The target is the cell wall galactomannoprotein of Conoideocrella luteorostrata.

Target sequence: MKPTTITLLAVASLAQGLVVPRDQKTVTDVLTGVQTGIDNLDTAVKSCCSNLGGLLDASNKLIAAITGGTSTVSSSTPLTLIEAIKIIKPVQAVEAHAKTLVSDIKGQKAQIVQAGLCGVFAQQIETINGDSQQLVKTTVGKVPQIAQSVATKVAQGILDVLADAKDAFSAANCK

Starting nanobody, numbered sequentially along the chain: DVQLQASGGGSVQAGGSLRLSCVASQNIDRFSLMGWYRQVPGSQRERVALIYKGGIDYAGSVEGRFTISRDNAKNSIYLQMNNLKPEDSAVYYCRADSSRTYWGQGTQVTVSS

The predicted pose of the binder on its target:
């Protein structure tokens, strides 16, 4: 047996074990990508509804950022408690940008109704809502168990914003 | 530069069927949304059916009777219209959306009682 081979791997592992895990950065990068998708969609919404192709493209890119982000977070190493605390601000930033987006979508409701697009918007909002719930669940699952109830409460603001959008574009409220 | 050619209109008795076709001059993968609208003289154009990546949307008056579909290989969408009623009589227009909205010239559907 060559003990130098095993010893070198163990020493190299210990030295690399002091490298800060990149899972906080992984989650933060996902949230930044989602925030960018929200902002791009918001820009398209402000021009509703003269460029429906651009609006649907931006919506689908946001959906892809959320579903791709869920896969990325699912594959990542669990967060330490300190790392989980560091994602609170990025989560709150996403919530703030989502509030702006939903407010701007609601401001276009008259044009959406006149264009006959309530069903299209309702479907896209439902997809974004379902995919966002899965991203939240996956991300909370990476938080230490002792902090998961707090993490759920922090993330609830984003989900409440999406529920508001879903209600605003329901069949009863968007005719 | 985008051309939409609608066809398949005609006259039919109530309860009959027609199939409308709309052929695009470009690959329909470029369009975020396609669909059918109809217009009776003196009225505004009304939505009949839309098809897009997120799903299909029907006007309530046609749901269960009309079916929209697409065939990417033929750059076409179709509207299968079953159990036609006199109130379905209209000019039917094909729509496609990308950076702007494109309309076909329309095809007349006439349903006699």
């Amino acid at each position: 047996m060559k003990p130098t081979t095993i010893t070198l791997l163990a020493v190299a592992s210990l030295a690399q074990g002091l490298v800060v895990p990149r899972d906080q950065k992984t989650v933060t990068d996902v949230l930044t990508g989602v925030q960018t998708g929200i902002d791009n969609l918001d820009t398209a919404v402000k021009s509703c509804c003269s460029n429906l192709g651009g609006l649907l493209d931006a919506s689908n890119k946001l959906i892809a950022a959320i579903t791709g982000g869920t896969s990325t977070v699912s594959s990542s190493t669990p967060l330490t408690l300190i790392e989980a605390i560091k994602i609170i601000k990025p989560v709150q930033a996403v919530e703030a940008h989502a509030k702006t987006l939903v407010s701007d979508i609601k401001g276009q409701k008259a044009q959406i109704v006149q264009a006959g697009l309530c069903g299209v918007f309702a479907q896209q909002i439902e997809t974004i809502n379902g995919d966002s719930q899965q991203l939240v669940k996956t991300t909370v699952g990476k938080v230490p168990q002792i902090a998961q109830s707090v993490a759920t409460k922090v993330a609830q603001g984003i989900l409440d914003v999406l529920a508001d959008a879903k209600d605003a574009f329901s069949a009863a409220n968007c005719k | 530069d985008v051309q939409l050619q609608a066809s398949g209109g005609g006259s039919v008795q109530a309860g009959g069927s027609l199939r409308l076709s709309c052929v695009a001059s470009q690959n329909i993968d470029r369009f975020s949304l396609m669909g059918w609208y109809r217009q009776v003289p003196g009225s505004q154009r009304e939505r009949v059916a839309l098809i897009y990546k997120g799903g299909i949307d029907y006007a309530g008056s046609v749901e269960g009777r009309f079916t929209i579909s697409r065939d990417n290989a033929k750059n076409s969408i179709y509207l299968q219209m079953n159990n036609l009623k006199p109130e379905d009589s209209a000019v039917y227009y094909c729509r496609a959306d990308s950076s702007r909205t494109y309309w076909g010239q329309g095809t007349q559907v006439t349903v006699s009682s």

Every effect described here rests on a computed assessment of a predicted interface, so neither structures nor outcomes are measured.

Problem: What happens on changing the binder's serine 32 to isoleucine, in CDR1?

Solution: Predicted affinity is lower than for the starting design, which remains the parent. Ser32 hydrogen-bonds to the backbone of target Gly53 and lies against Gly53 and Leu56. With Ile32, the binder cannot be placed reliably. A bulkier side chain with no hydroxyl probably fits poorly so close to the target helix.

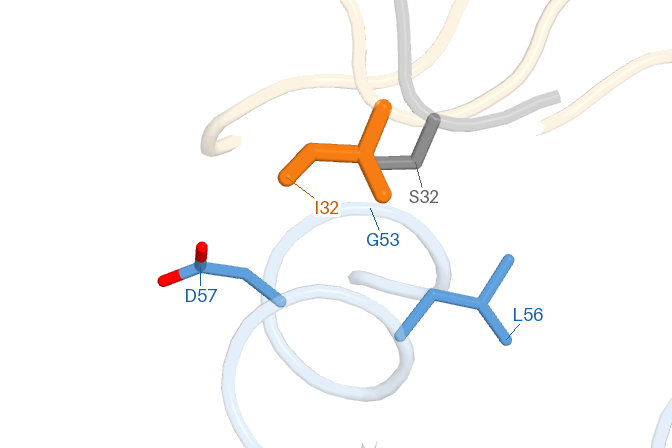
Serine 32 to isoleucine, with the old side chain gray, the new one orange, and target Gly53, Leu56 and Asp57 blue. The close-ups each come from a single predicted structure, whose polar contacts are dashed; the discussion ignores those that don't recur across predictions.

Problem: How does changing aspartate 97 to proline, in CDR3, affect the binder?

Solution: This candidate comes out behind in the prediction. Asp97 rests against target Leu52, whereas the proline version has no dependable binding pose. Proline restricts the backbone and may distort the loop.

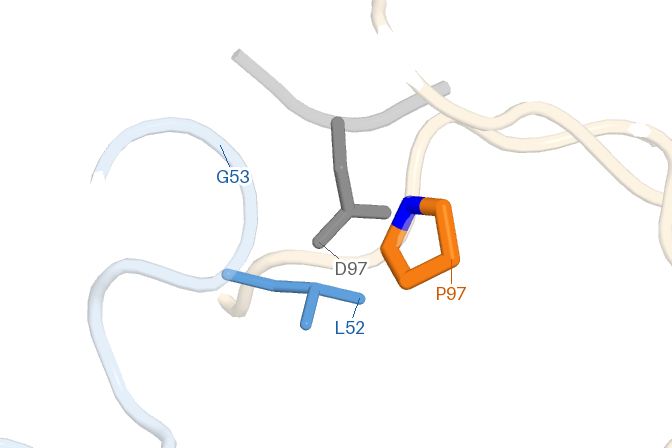
Aspartate 97 to proline, overlaid on the parent's pose beside target Leu52 and Gly53.

Problem: What about two CDR2 substitutions, glycine 54 to asparagine and isoleucine 56 to arginine?

Solution: The pair is predicted to boost binding, and this candidate becomes the parent. Binder Gly54 only grazes target Gln123 and Gln124; Asn54 extends that light contact to Asn60, Ile63 and Thr127. Ile56 has no consistent partner, but the backbone of Arg56 hydrogen-bonds to target Gln123.

Elsewhere, binder Tyr52 gains a hydrogen bond to Gln123, binder Ser32 meets target Asp57, and the binder's own Asp57 meets target Val120. Neither substitution can be credited alone.

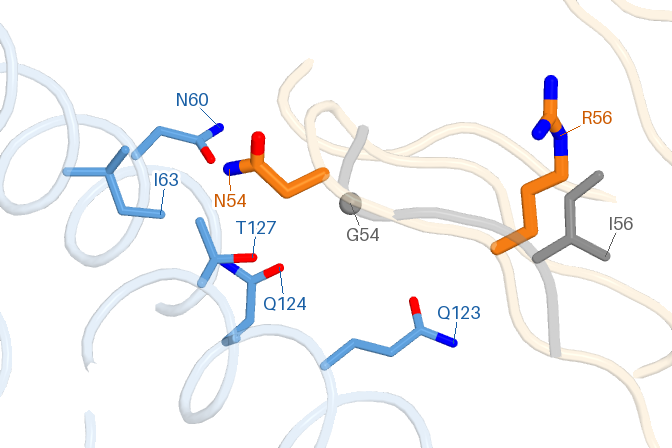
Glycine 54 to asparagine and isoleucine 56 to arginine, with target Asn60, Ile63, Gln123, Gln124 and Thr127.

Problem: What follows from changing the new asparagine 54 to valine?

Solution: The candidate is predicted to bind more tightly and takes over as parent. The loose contacts of Asn54 give way to firm packing against target Gln123, Gln124 and Thr127. Those residues are polar, but their side-chain carbons plausibly offer a seat for a small hydrophobic group.

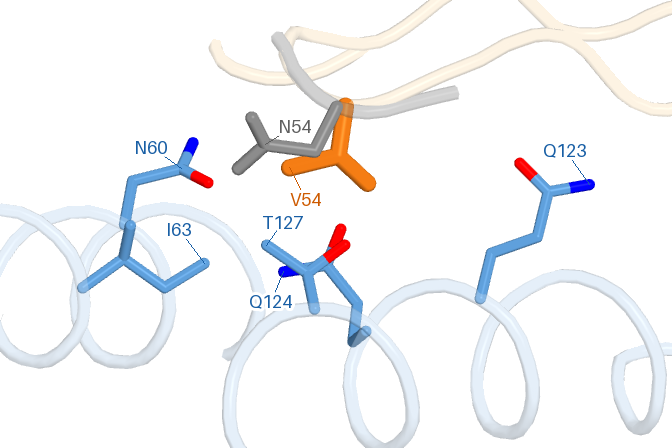
Asparagine 54 to valine, near target Gln123, Gln124 and Thr127.

Problem: How does the binder respond to changing serine 32 to proline?

Solution: Predicted affinity is much lower. Ser32's hydrogen bond and packing around target Gly53 disappear, and the binder adopts another pose, with Pro32 just brushing target Gly116, Leu117 and Val120. Losing the hydroxyl or stiffening CDR1 could be responsible.

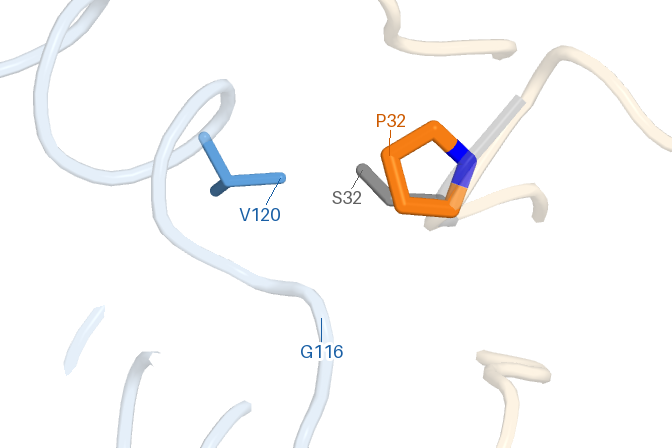
Serine 32 to proline, with the parent overlaid on the new pose near target Gly116 and Val120.

Problem: What is the effect of changing tyrosine 52 to leucine, in CDR2?

Solution: This candidate is expected to be a far weaker binder. Tyr52 lies against target Val120 and Gln123 and hydrogen-bonds to the latter; leucine keeps only Val120. Binder Val54 also loses Gln123 and Gln124, and Ser32 loses target Asp57. Leucine seems unable to replace the ring's broad, flat surface.

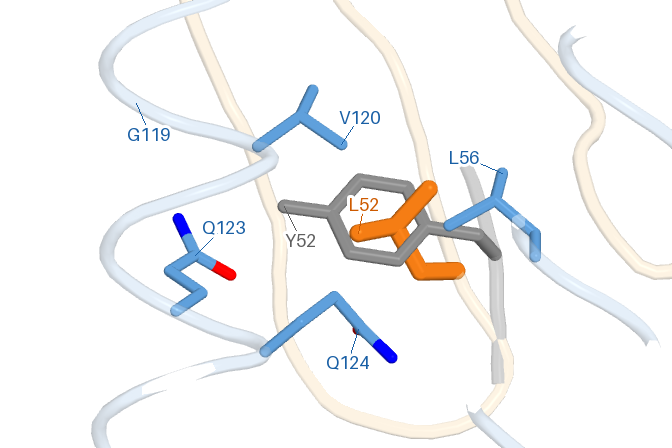
Tyrosine 52 to leucine, with target Val120, Gln123 and Gln124.

Problem: What comes of pairing arginine 56 to asparagine with arginine 95 to lysine, in CDR3?

Solution: Together they are predicted to diminish binding sharply. In the parent, Arg56 bonds through its backbone to target Gln123, while Arg95 skims target Leu52. The candidate has no trustworthy pose, and the two effects cannot be separated.

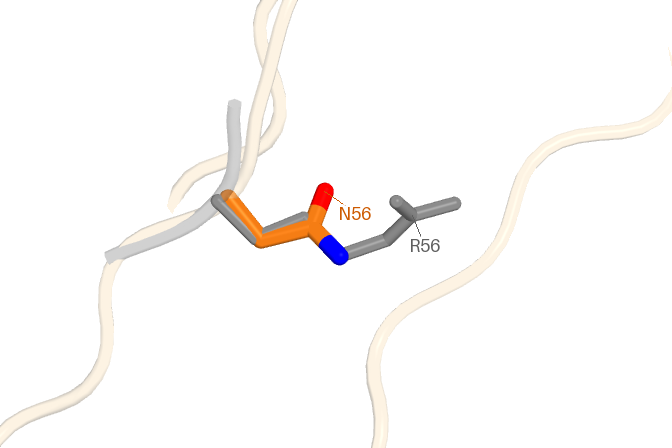
Arginine 56 to asparagine, overlaid on the parent's pose, with no target residue near enough to draw.

Problem: What does changing serine 32 to alanine do?

Solution: The candidate comes out far behind in the prediction, without a reliable pose. Alanine is small but lacks the hydroxyl that bonds to the backbone of target Gly53. This suggests that the hydrogen bond matters and that smallness alone is insufficient.

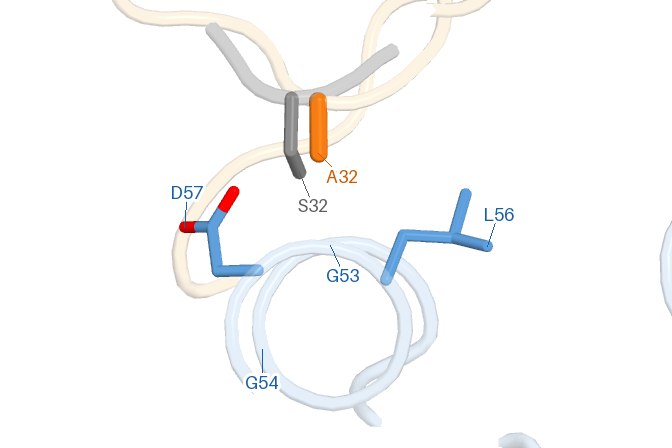
Serine 32 to alanine, beside target Gly53, Gly54, Leu56 and Asp57.

Problem: How do valine 54 to glycine and arginine 56 to threonine fare together?

Solution: This candidate is predicted to bind much more weakly, and its placement is uncertain. Glycine removes the side chain that covers target Gln123, Gln124 and Thr127, while threonine may disturb the backbone bond to Gln123. Either or both could account for the loss.

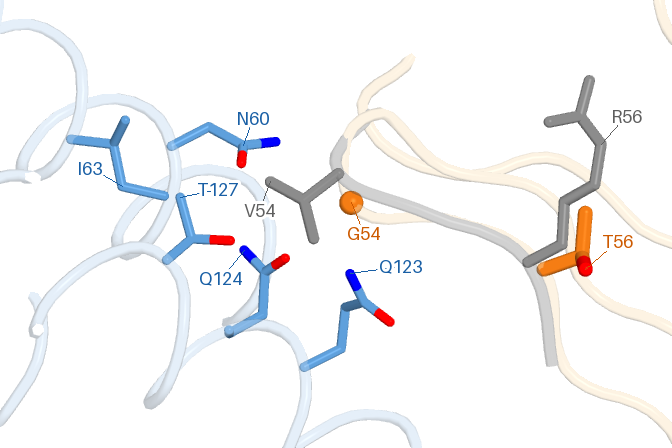
Valine 54 to glycine and arginine 56 to threonine, with target Gln123, Gln124 and Thr127.

Problem: What about changing arginine 56 to leucine alone?

Solution: Predicted affinity is far lower. The backbone bond to target Gln123 goes, and the leucine finds no lasting contact. The pose shifts, separating binder Ser32 from target Leu56, Tyr52 from target Val120, and Val54 from target Gln123. Leucine has the same backbone atoms, so the contacts do not explain why arginine's side chain is preferred.

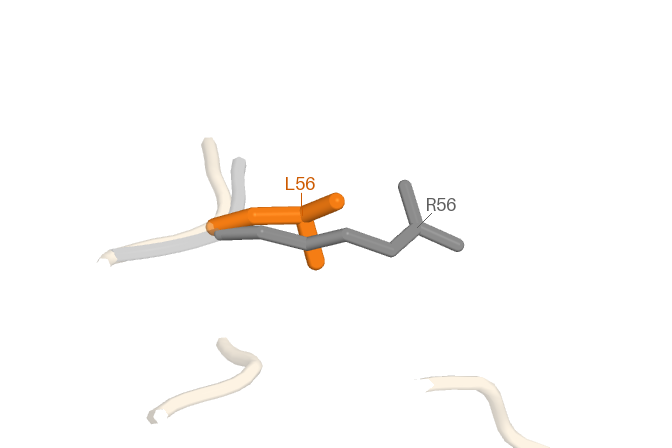
Arginine 56 to leucine, with the parent overlaid on the new pose and no target residue near enough to draw.

Problem: What results from changing lysine 53 to serine, in CDR2?

Solution: A much weaker binder is expected. Lys53 leans against target Asn60, and serine replaces that packing with a hydrogen bond. Lysine's long chain or its charge may be worth more than a bond that must compete with water.

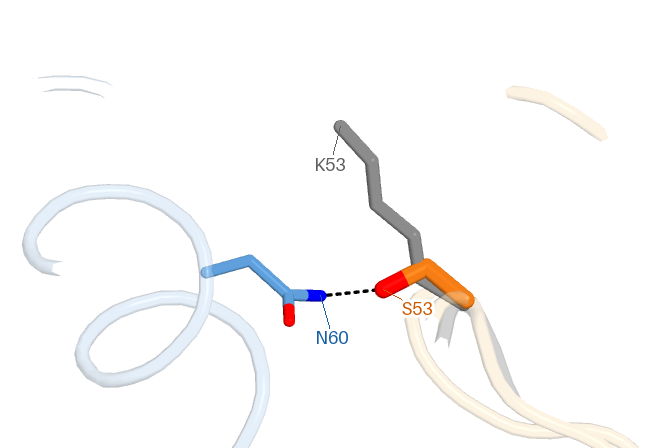
Lysine 53 to serine, beside target Asn60.

Problem: How does arginine 56 to threonine combine with serine 98 to leucine, in CDR3?

Solution: The combination is predicted to diminish binding. In the parent, Arg56 bonds to target Gln123, and Ser98 shares a backbone-to-backbone hydrogen bond with target Gly54. The candidate sits differently, with Thr56 making no stable contact and Leu98 only grazing target Gly119. Each substitution's share is unknown.

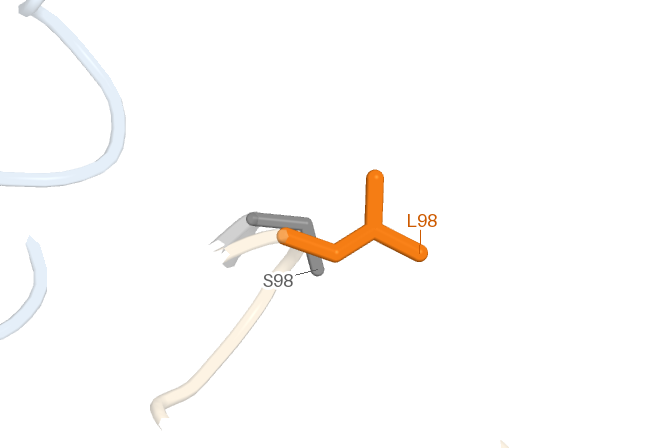
Serine 98 to leucine, with the parent overlaid on the new pose and no target residue near enough to draw.

Problem: What happens with serine 32 to arginine plus serine 98 to asparagine?

Solution: In the prediction, this candidate comes out far behind. The parent's serines hydrogen-bond to the target backbone at Gly53 and Gly54, and no convincing pose emerges after their replacement. Larger side chains may crowd this close approach.

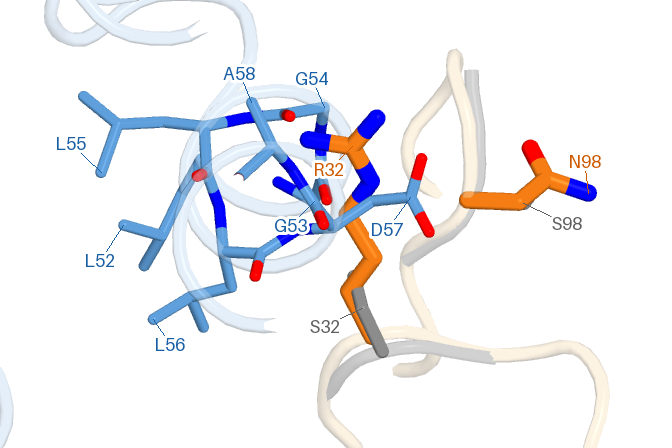
Serine 32 to arginine and serine 98 to asparagine, overlaid on the parent's pose along target Leu52 to Ala58.

Problem: What does serine 32 to arginine do by itself?

Solution: It is predicted to diminish binding greatly, again leaving the pose unresolved. This substitution therefore suffices for a large loss with Ser98 intact. Arginine is probably too long to reproduce serine's short hydrogen-bonding reach to target Gly53.

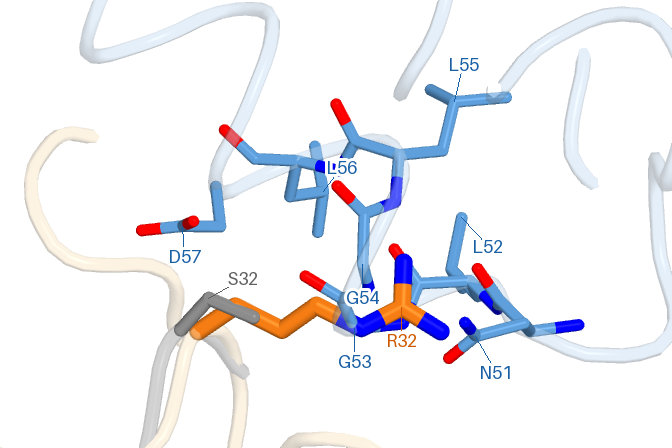
Serine 32 to arginine, overlaid on the parent's pose along target Asn51 to Asp57.

Problem: What is the effect of changing tyrosine 52 to phenylalanine?

Solution: Predicted affinity is much higher, making this candidate the parent. Phe52 keeps the packing against target Val120 and Gln123 but gives up the hydrogen bond. Binder Asp57 gains contact with target Gly119, while Ser32 loses target Asp57, and binder Asp97 loses its hydrogen bond and packing with target Gly53.

Taken with the leucine result, this suggests that the aromatic ring is what counts. Tyrosine's hydroxyl may cost more to strip of water than its bond repays, though the contacts alone do not explain so large a gain.

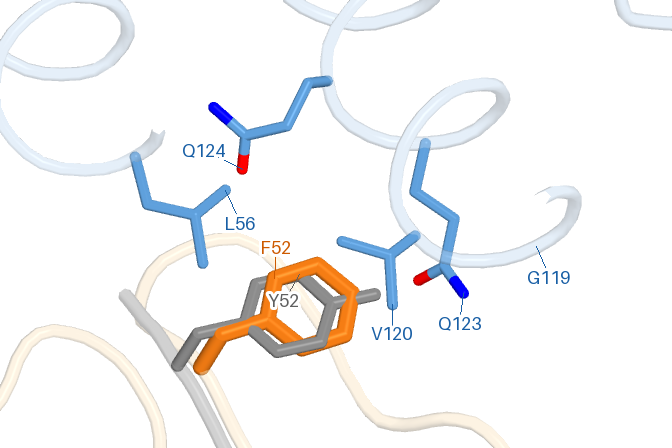
Tyrosine 52 to phenylalanine, with target Gly119, Val120 and Gln123.

Problem: What follows from changing phenylalanine 52 to tyrosine together with aspartate 57 to tyrosine, both in CDR2?

Solution: The candidate is predicted to bind more weakly, so the parent stays. Tyr52 regains its bond to target Gln123 and lies against target Leu56 and Val120. Binder position 57 trades target Gly119 for Val120. Framework Arg47 moves its hydrogen bond from the backbone of target Gly116 to that of Ala115, while binder Ser32 and Leu33 pick up target Asp57 and Gly53, respectively. The restored hydroxyl could explain the decline, so Tyr57 cannot be judged separately.

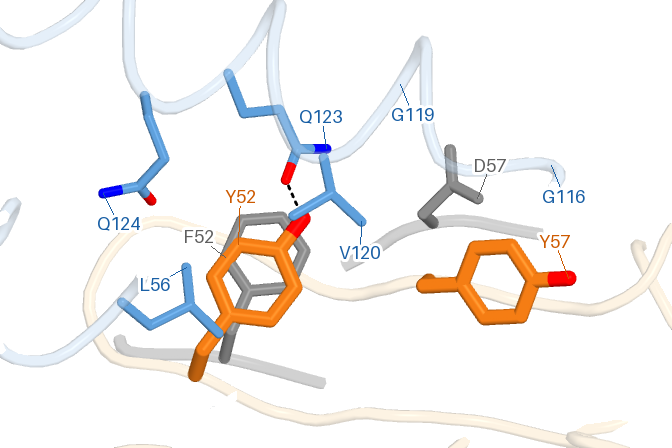
Phenylalanine 52 to tyrosine and aspartate 57 to tyrosine, with target Leu56, Gly119, Val120 and Gln123.

The best design carries tyrosine 52 to phenylalanine, glycine 54 to valine and isoleucine 56 to arginine, and is predicted to bind far more tightly than the starting nanobody, with a confidently modelled interface.

Final sequence: DVQLQASGGGSVQAGGSLRLSCVASQNIDRFSLMGWYRQVPGSQRERVALIFKVGRDYAGSVEGRFTISRDNAKNSIYLQMNNLKPEDSAVYYCRADSSRTYWGQGTQVTVSS

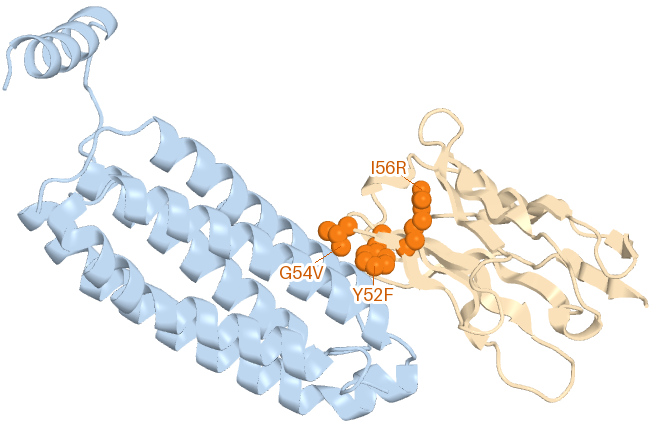
The final complex, with the target pale blue, the binder pale orange and the side chains that differ from the start as orange spheres.

The predictions favor a binder that engages two helical stretches of this target. On the first, binder Ser32 supplies a small hydroxyl-bearing side chain for the backbone of target Gly53, Leu33 offers hydrophobic packing to target Leu52 and Leu56, and the long Lys53 lies against target Asn60. On the second, they favor a plain aromatic ring at binder position 52 against target Val120 and Gln123, a compact hydrophobic residue at 54 against Gln123, Gln124 and Thr127, and arginine at 56, whose backbone bonds to Gln123. Binder Arg47 and Asp57 complete the interface at target Gly116 and Gly119.

They disfavor replacing Ser32 or Arg56, removing the ring at 52, shortening Lys53 to serine and placing proline at 97. At both 52 and 53, the preferred side chain packs against the target without hydrogen-bonding to it, so an extra hydrogen bond is no guarantee of higher predicted affinity.